Substitutions in an antibody Fv against an RnfH family protein

The target is an RnfH family protein from Gammaproteobacteria, with the sequence: MERTQQVWVAFAVPEQQFLISVPFEEGMTAAQAVQASGLSNQVDLPEPLQLGIFGVKVETDAVVHAGDRVEVFT

The starting Fv, numbered sequentially along each chain, is: VH: EVKLVESGGGLVQPGGSLTLSCATSGFTFDLYYMYWVRQTPEKRLEWVAYITPYKNPTYYSDAVKGRFTISRDNAKNTLFLQMSRLKSEDTAVYYCARMTKGPLAYWGQGTSVTVSS VL: DVVMTQTPLSLPVSLGDQASISCRSSQSLLDSDGSSLLHWYLQKPGQSPKLLIYKVSNRASGVPDRFSGSGSGTDFTLKISRVEAEDLGVYFCSQLNIDFKVTFGGGTKLEIK

In silico complex, binder last:
Amino acid sequence: MERTQQVWVAFAVPEQQFLISVPFEEGMTAAQAVQASGLSNQVDLPEPLQLGIFGVKVETDAVVHAGDRVEVFT
Amino acid sequence: EVKLVESGGGLVQPGGSLTLSCATSGFTFDLYYMYWVRQTPEKRLEWVAYITPYKNPTYYSDAVKGRFTISRDNAKNTLFLQMSRLKSEDTAVYYCARMTKGPLAYWGQGTSVTVSS
Amino acid sequence: DVVMTQTPLSLPVSLGDQASISCRSSQSLLDSDGSSLLHWYLQKPGQSPKLLIYKVSNRASGVPDRFSGSGSGTDFTLKISRVEAEDLGVYFCSQLNIDFKVTFGGGTKLEIK
Repeated sequence: MERTQQVWVAFAVPEQQFLISVPFEEGMTAAQAVQASGLSNQVDLPEPLQLGIFGVKVETDAVVHAGDRVEVFT
Repeated sequence: EVKLVESGGGLVQPGGSLTLSCATSGFTFDLYYMYWVRQTPEKRLEWVAYITPYKNPTYYSDAVKGRFTISRDNAKNTLFLQMSRLKSEDTAVYYCARMTKGPLAYWGQGTSVTVSS
Repeated sequence: DVVMTQTPLSLPVSLGDQASISCRSSQSLLDSDGSSLLHWYLQKPGQSPKLLIYKVSNRASGVPDRFSGSGSGTDFTLKISRVEAEDLGVYFCSQLNIDFKVTFGGGTKLEIK
């Protein structure tokens, strides 16, 4: 049947590093992965928000795939 | 800078309806838990509702559950509160707020709602 | 619901005095990481509330170091070491717990005697 797969959300500041897994869903965007991670509840996120997938800059509405790592750039 | 600007308040009769708006700027609106909090004429602060960033589940205080609807339009960076079946005890200044790192870190200026017969 | 109780309701002071405001919660606000989910807001006359201190003792950006918070679990205190005119207004304690629901204390009005 269906398997739950994951997407990772990464962010680092000098004092702390975050790596949070979230359940993957078809059509999930990079911004939605960050939303699902709850990262905004734990740290001040940079503005403007800049995201990457495996280190490559993407638009916030870029679609992610299972196993992707979304990074919030500083 | 983070900006939250409420609008849509006014005078309504009991049983009436009103929709409040909160225009936001200076941050990536989609990422944040957003709240409505009201201040009564006695100056007490009361939580009204919040809406989550992911898939937008909504939560309400018992005082407003079933009568009020919180919603967001992420494309327009705008939070809403639809109020129906208004009662005199709903009279308050309504604030839009953003949660960050635990507390409600940013508040708008508020919009006044008066429910009077 | 978590009930927040503030004392005193009114706190008259002279400029330069120390002020102390108490806040108690009906339930422990202790989180699994050892921090307590207790926050303080200041509402100056004619303004909206503004975050002053979060998680007991962390000052929000721009808040002078004459403001300090302490406490844990159910009992919390806000202190102002030397009251200035800009500090006058109503102070609210608040909890925002792991369920993201919020309750506020009844407020303490800091005013000139």

All structures and binding effects are computed rather than measured, and they could be wrong.

The first design combines heavy D30E and Y32F. The backbone of D30 hydrogen-bonds to target Q35, and Y32 rests against target S40. The predicted outcome is a large loss of binding. No reliable pose emerges, so neither the longer acid nor the missing hydroxyl can be singled out.

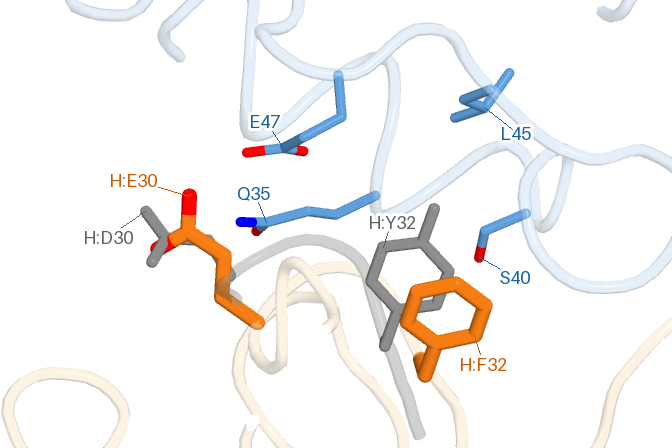
Heavy D30E and Y32F near target Q35 and S40, with old side chains gray, new ones orange and target residues blue. Only one of the repeated predictions is pictured each time, with dashes for its possible hydrogen bonds; the description keeps to bonds found in a majority of the models.

Heavy L31I alters a leucine that packs against target V34, L45 and L49 and hydrogen-bonds through its backbone to target S40. With isoleucine in place, the target is predicted to be engaged better, and this design becomes the reference. I31 keeps the other contacts but trades L45 for target Q35. Branching nearer the backbone may fit this largely hydrophobic patch more closely.

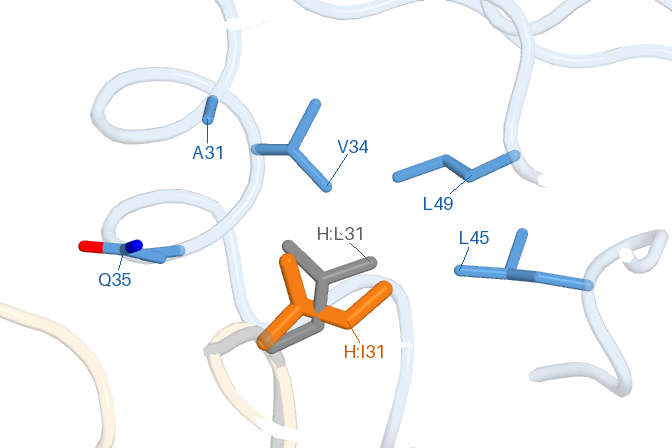
Heavy L31I with target V34, Q35, L45 and L49.

Heavy D30E is next paired with heavy Y54W, replacing a tyrosine that lies against target M28, Q32, Q35 and A36. If both were made, binding would probably be severely compromised. The model finds no dependable pose. Tryptophan may be too bulky here, though D30E, shared with the first design, is also suspect.

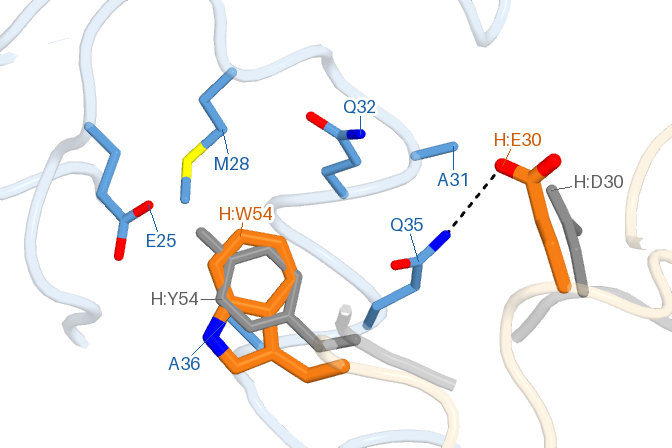
Heavy Y54W and D30E with target E25, M28, Q32, Q35 and A36.

Heavy I31L restores the original leucine, while heavy Y54N removes that same tyrosine ring. Once both are made, the modelled interaction is badly undermined, and the pose is uncertain. Since the starting Fv docks with leucine, suspicion falls on asparagine, probably too small to cover the surface beneath the ring.

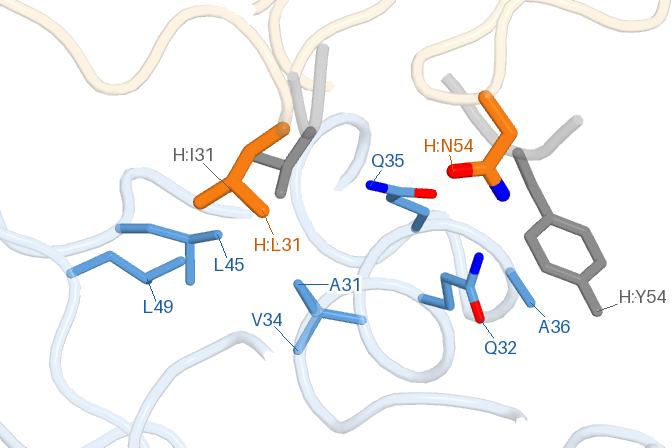
Heavy I31L and Y54N, overlaid on the reference pose, with target Q32, V34, Q35 and A36.

Heavy D30S shortens the residue bonded to target Q35, and light L29I changes one with no steady target contact. The predicted outcome is a large loss of binding. With no trustworthy pose, the contacts offer no explanation.

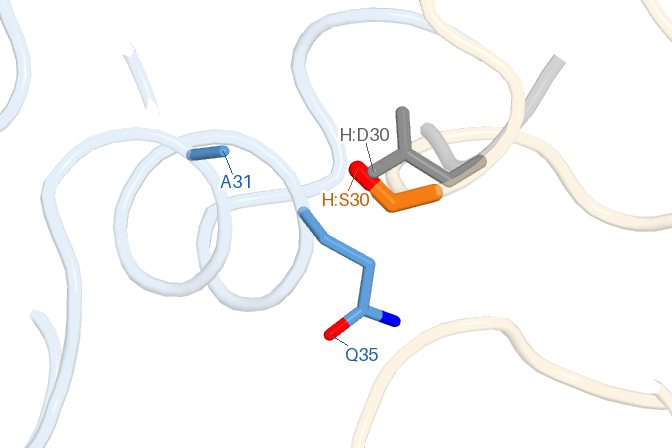
Heavy D30S with target A31 and Q35.

Heavy I31L now comes with heavy K55N, at a lysine that forms a salt bridge with target E25. With these in place, predicted engagement is far worse than for the reference. No convincing pose is found. As leucine is tolerated in the starting Fv, the likelier cause is asparagine, which lacks the charge and reach to pair with E25.

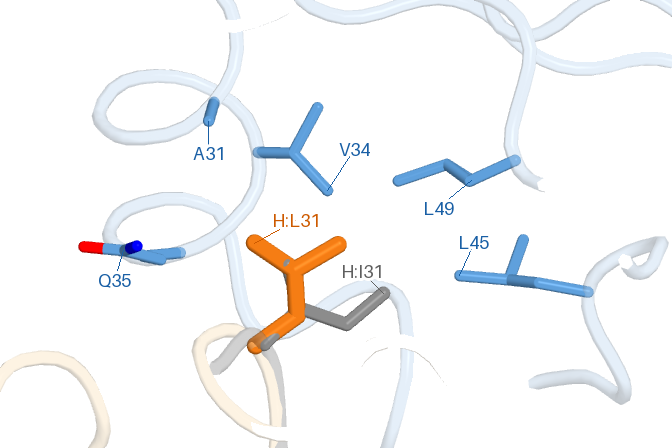
Heavy I31L, overlaid on the reference pose, with target V34, Q35, L45 and L49.

Heavy Y33W enlarges a ring that packs on target N41, and light L96T changes a residue with no lasting target contact. If both were made, binding would probably be improved, so they enter the reference. W33 still meets N41, perhaps offering its amide a broader face. Heavy D30 gains a side-chain bond to target Q35, heavy I31 settles against target S40, and heavy K101 gains a backbone bond to N41 as heavy G102 loses one. This design alone cannot divide the credit.

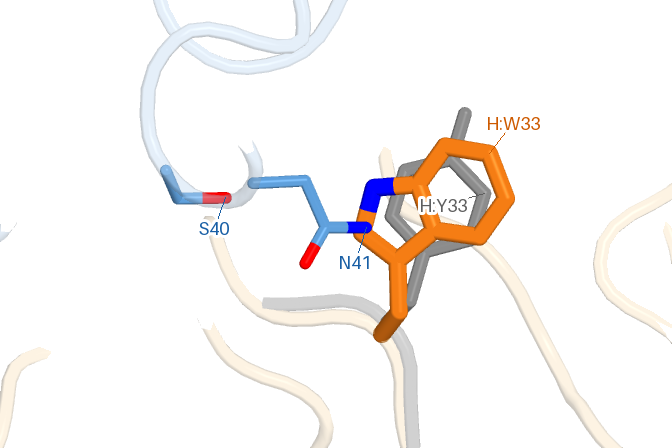
Heavy Y33W with target S40 and N41.

Heavy F27Y adds a hydroxyl to a ring that leans on target E47. Once it is made, the predicted interaction is undermined, and the reference stays. Tyrosine touches the same glutamate, so the contacts do not explain the loss.

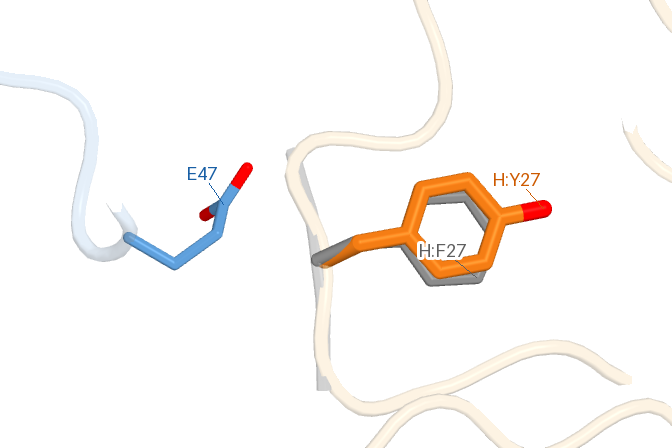
Heavy F27Y with target E47.

Heavy P103A and light I98P alter the third hypervariable loop of each chain, at residues that do not steadily touch the target. The predicted outcome is a gain in binding, and both are carried forward. Neither new residue makes a steady contact, and heavy K101 loses its packing on target D44 while keeping the salt bridge. Proline restricts the backbone, so a change in loop shape is a plausible but untested reason.

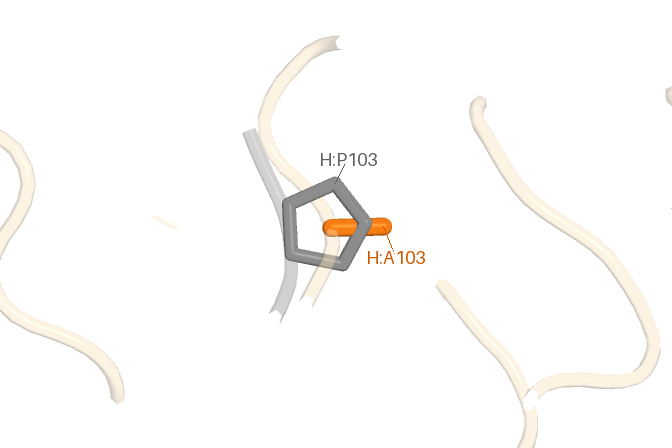
Heavy P103A, with no target residue close enough to be drawn.

Heavy K101A and G102I change neighbors whose backbones bond to target N41. The lysine also packs on target V43 and forms the salt bridge with target D44. With both in place, the target is predicted to be engaged far worse. A101 keeps only its backbone bond, and I102 packs on N41. Heavy R98 takes over the pairing with D44, but the side-chain contacts of heavy D30 with target Q35 and heavy I31 with target S40 disappear, suggesting that the Fv shifts.

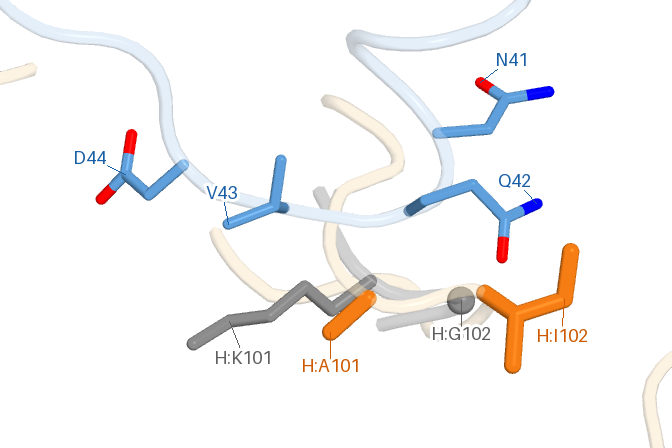
Heavy K101A and G102I with target N41, Q42, V43 and D44.

Heavy D30S returns, this time with light S36T. D30 now holds target Q35 by both backbone and side chain, while S36 has no steady contact. If both were made, binding would probably be untouched, and neither is kept. Serine retains the backbone bond, which may be the one that matters.

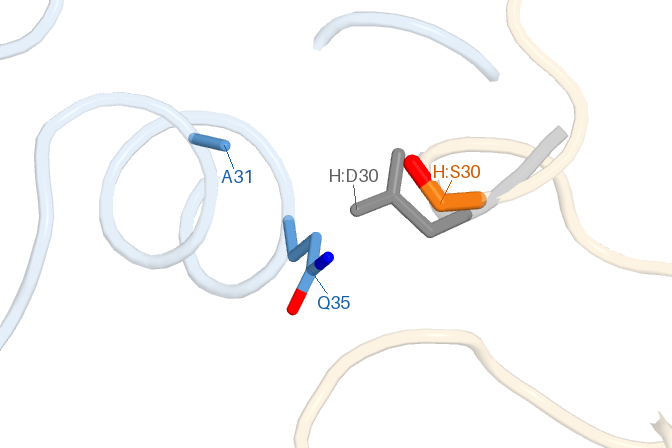
Heavy D30S with target A31 and Q35.

Heavy F27K replaces the ring on target E47, and heavy K101T replaces the lysine paired with target D44. Once they are made, the computed interaction is greatly undermined. K27 only grazes E47 despite their opposite charges, and heavy T28 loses its backbone bond to that glutamate. T101 still touches target N41 and V43 but cannot form the salt bridge. Either substitution could be responsible.

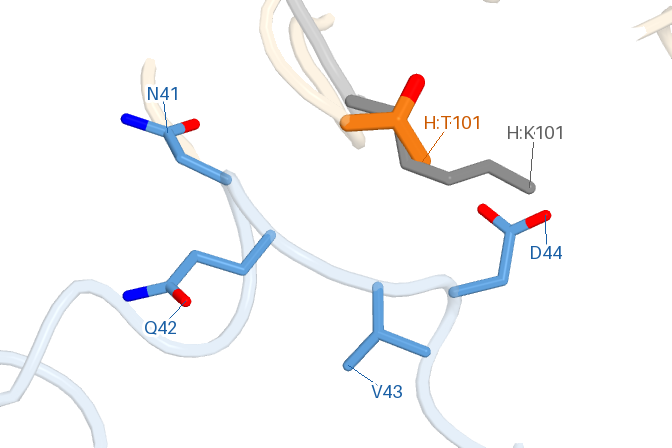
Heavy K101T with target N41, Q42, V43 and D44.

Light S36T alone adds a methyl group to a residue without steady target contact. The predicted outcome is no real change in binding, and the reference stands. Threonine likewise stays out of the interface.

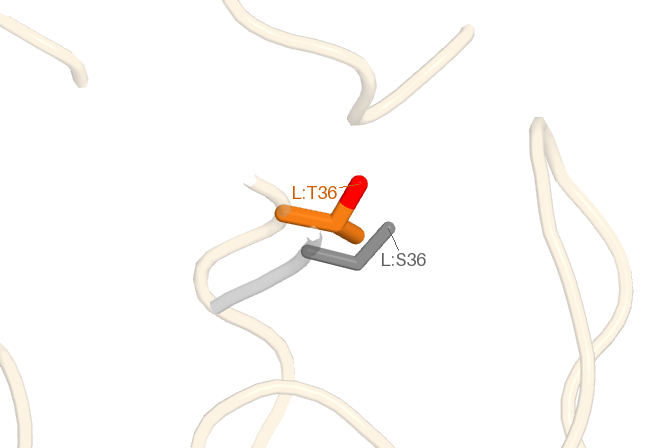
Light S36T, with no target residue near enough to be drawn.

Heavy D30S alone removes the carboxylate that bonds to target Q35. With serine in place, the target is predicted to be engaged as well as by the reference, which is retained. The backbone bond survives, although heavy F27 slips off target E47. The carboxylate thus seems dispensable here, so the earlier loss with D30S may reflect light L29I or the different reference.

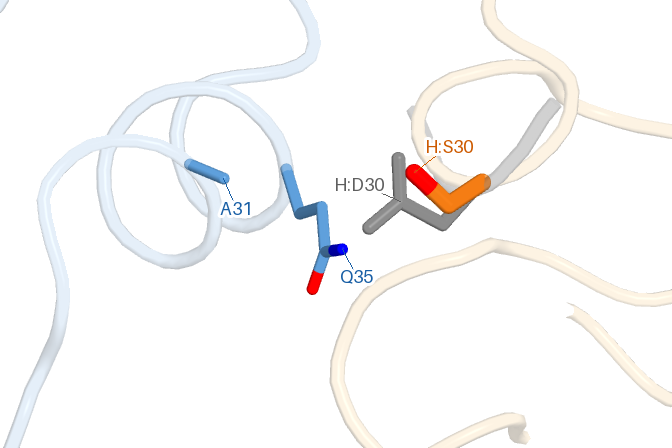
Heavy D30S with target A31 and Q35.

Heavy K101A again removes the partner of target D44, now alongside light F100Y, at a ring that just brushes target N41. If both were made, binding would probably be compromised, and they are dropped. Y100 packs on N41, A101 touches target V43, and heavy R98 pairs with D44, but heavy M99 leaves N41 and heavy I31 stops packing on target S40. Every design lacking K101 scores a predicted loss, which suggests the lysine matters, although it is never changed alone.

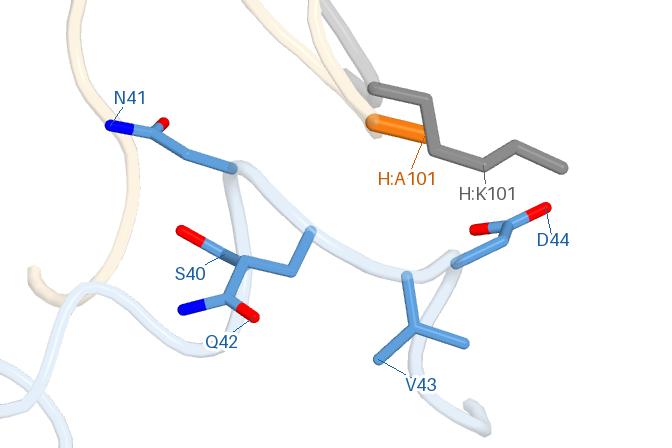
Heavy K101A with target S40, N41, V43 and D44.

Heavy W33Y returns the ring on target N41 to tyrosine. Once it is made, the predicted interaction is undermined, so tryptophan stays. Y33 still touches N41, but heavy I31 no longer packs on target S40. This isolates a contribution from tryptophan, whose larger ring may help seat the loop.

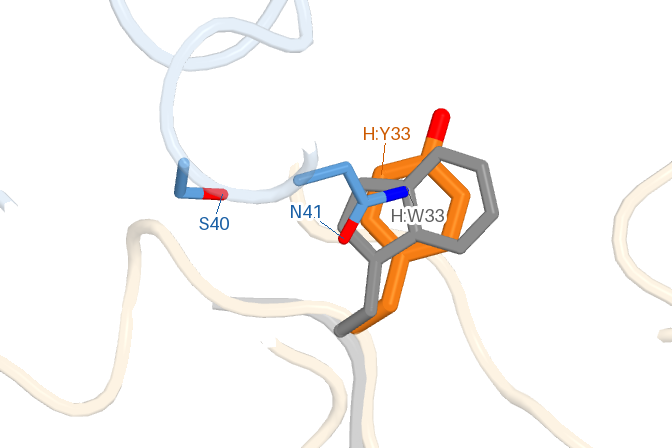
Heavy W33Y with target S40 and N41.

The best design carries heavy L31I, Y33W and P103A with light L96T and I98P. It is predicted to bind far better than the starting Fv, with moderate confidence in the modelled interface. Its sequence is: VH: EVKLVESGGGLVQPGGSLTLSCATSGFTFDIYWMYWVRQTPEKRLEWVAYITPYKNPTYYSDAVKGRFTISRDNAKNTLFLQMSRLKSEDTAVYYCARMTKGALAYWGQGTSVTVSS VL: DVVMTQTPLSLPVSLGDQASISCRSSQSLLDSDGSSLLHWYLQKPGQSPKLLIYKVSNRASGVPDRFSGSGSGTDFTLKISRVEAEDLGVYFCSQTNPDFKVTFGGGTKLEIK

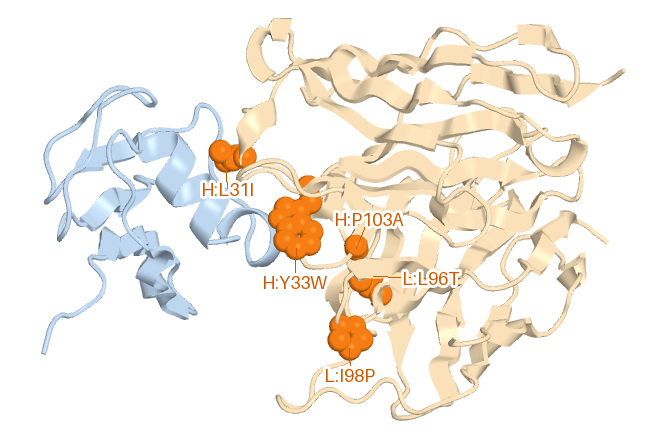
The final complex, with the target pale blue, the Fv pale orange and side chains that differ from the start as orange spheres.

Against this target, the predictions favor an interface carried by the heavy chain. The clearest preferences are isoleucine at heavy 31, against target V34, Q35, S40 and L49, tryptophan at heavy 33, against target N41, and phenylalanine over tyrosine at heavy 27, beside heavy T28 and its hydrogen bonds to target E47. With less direct support, they favor tyrosine at heavy 54, across target M28, Q32, Q35 and A36, and lysines at heavy 55 and 101, facing target E25 and D44. Heavy 30 accepts aspartate or serine in the best design, both keeping the backbone bond to target Q35.

Outside the interface, the predictions favor heavy A103 and light P98 as a pair. They weigh against replacing either lysine with a shorter neutral residue, changing the ring at heavy 54, or placing glutamate at heavy 30, though each of these is tried only alongside another substitution.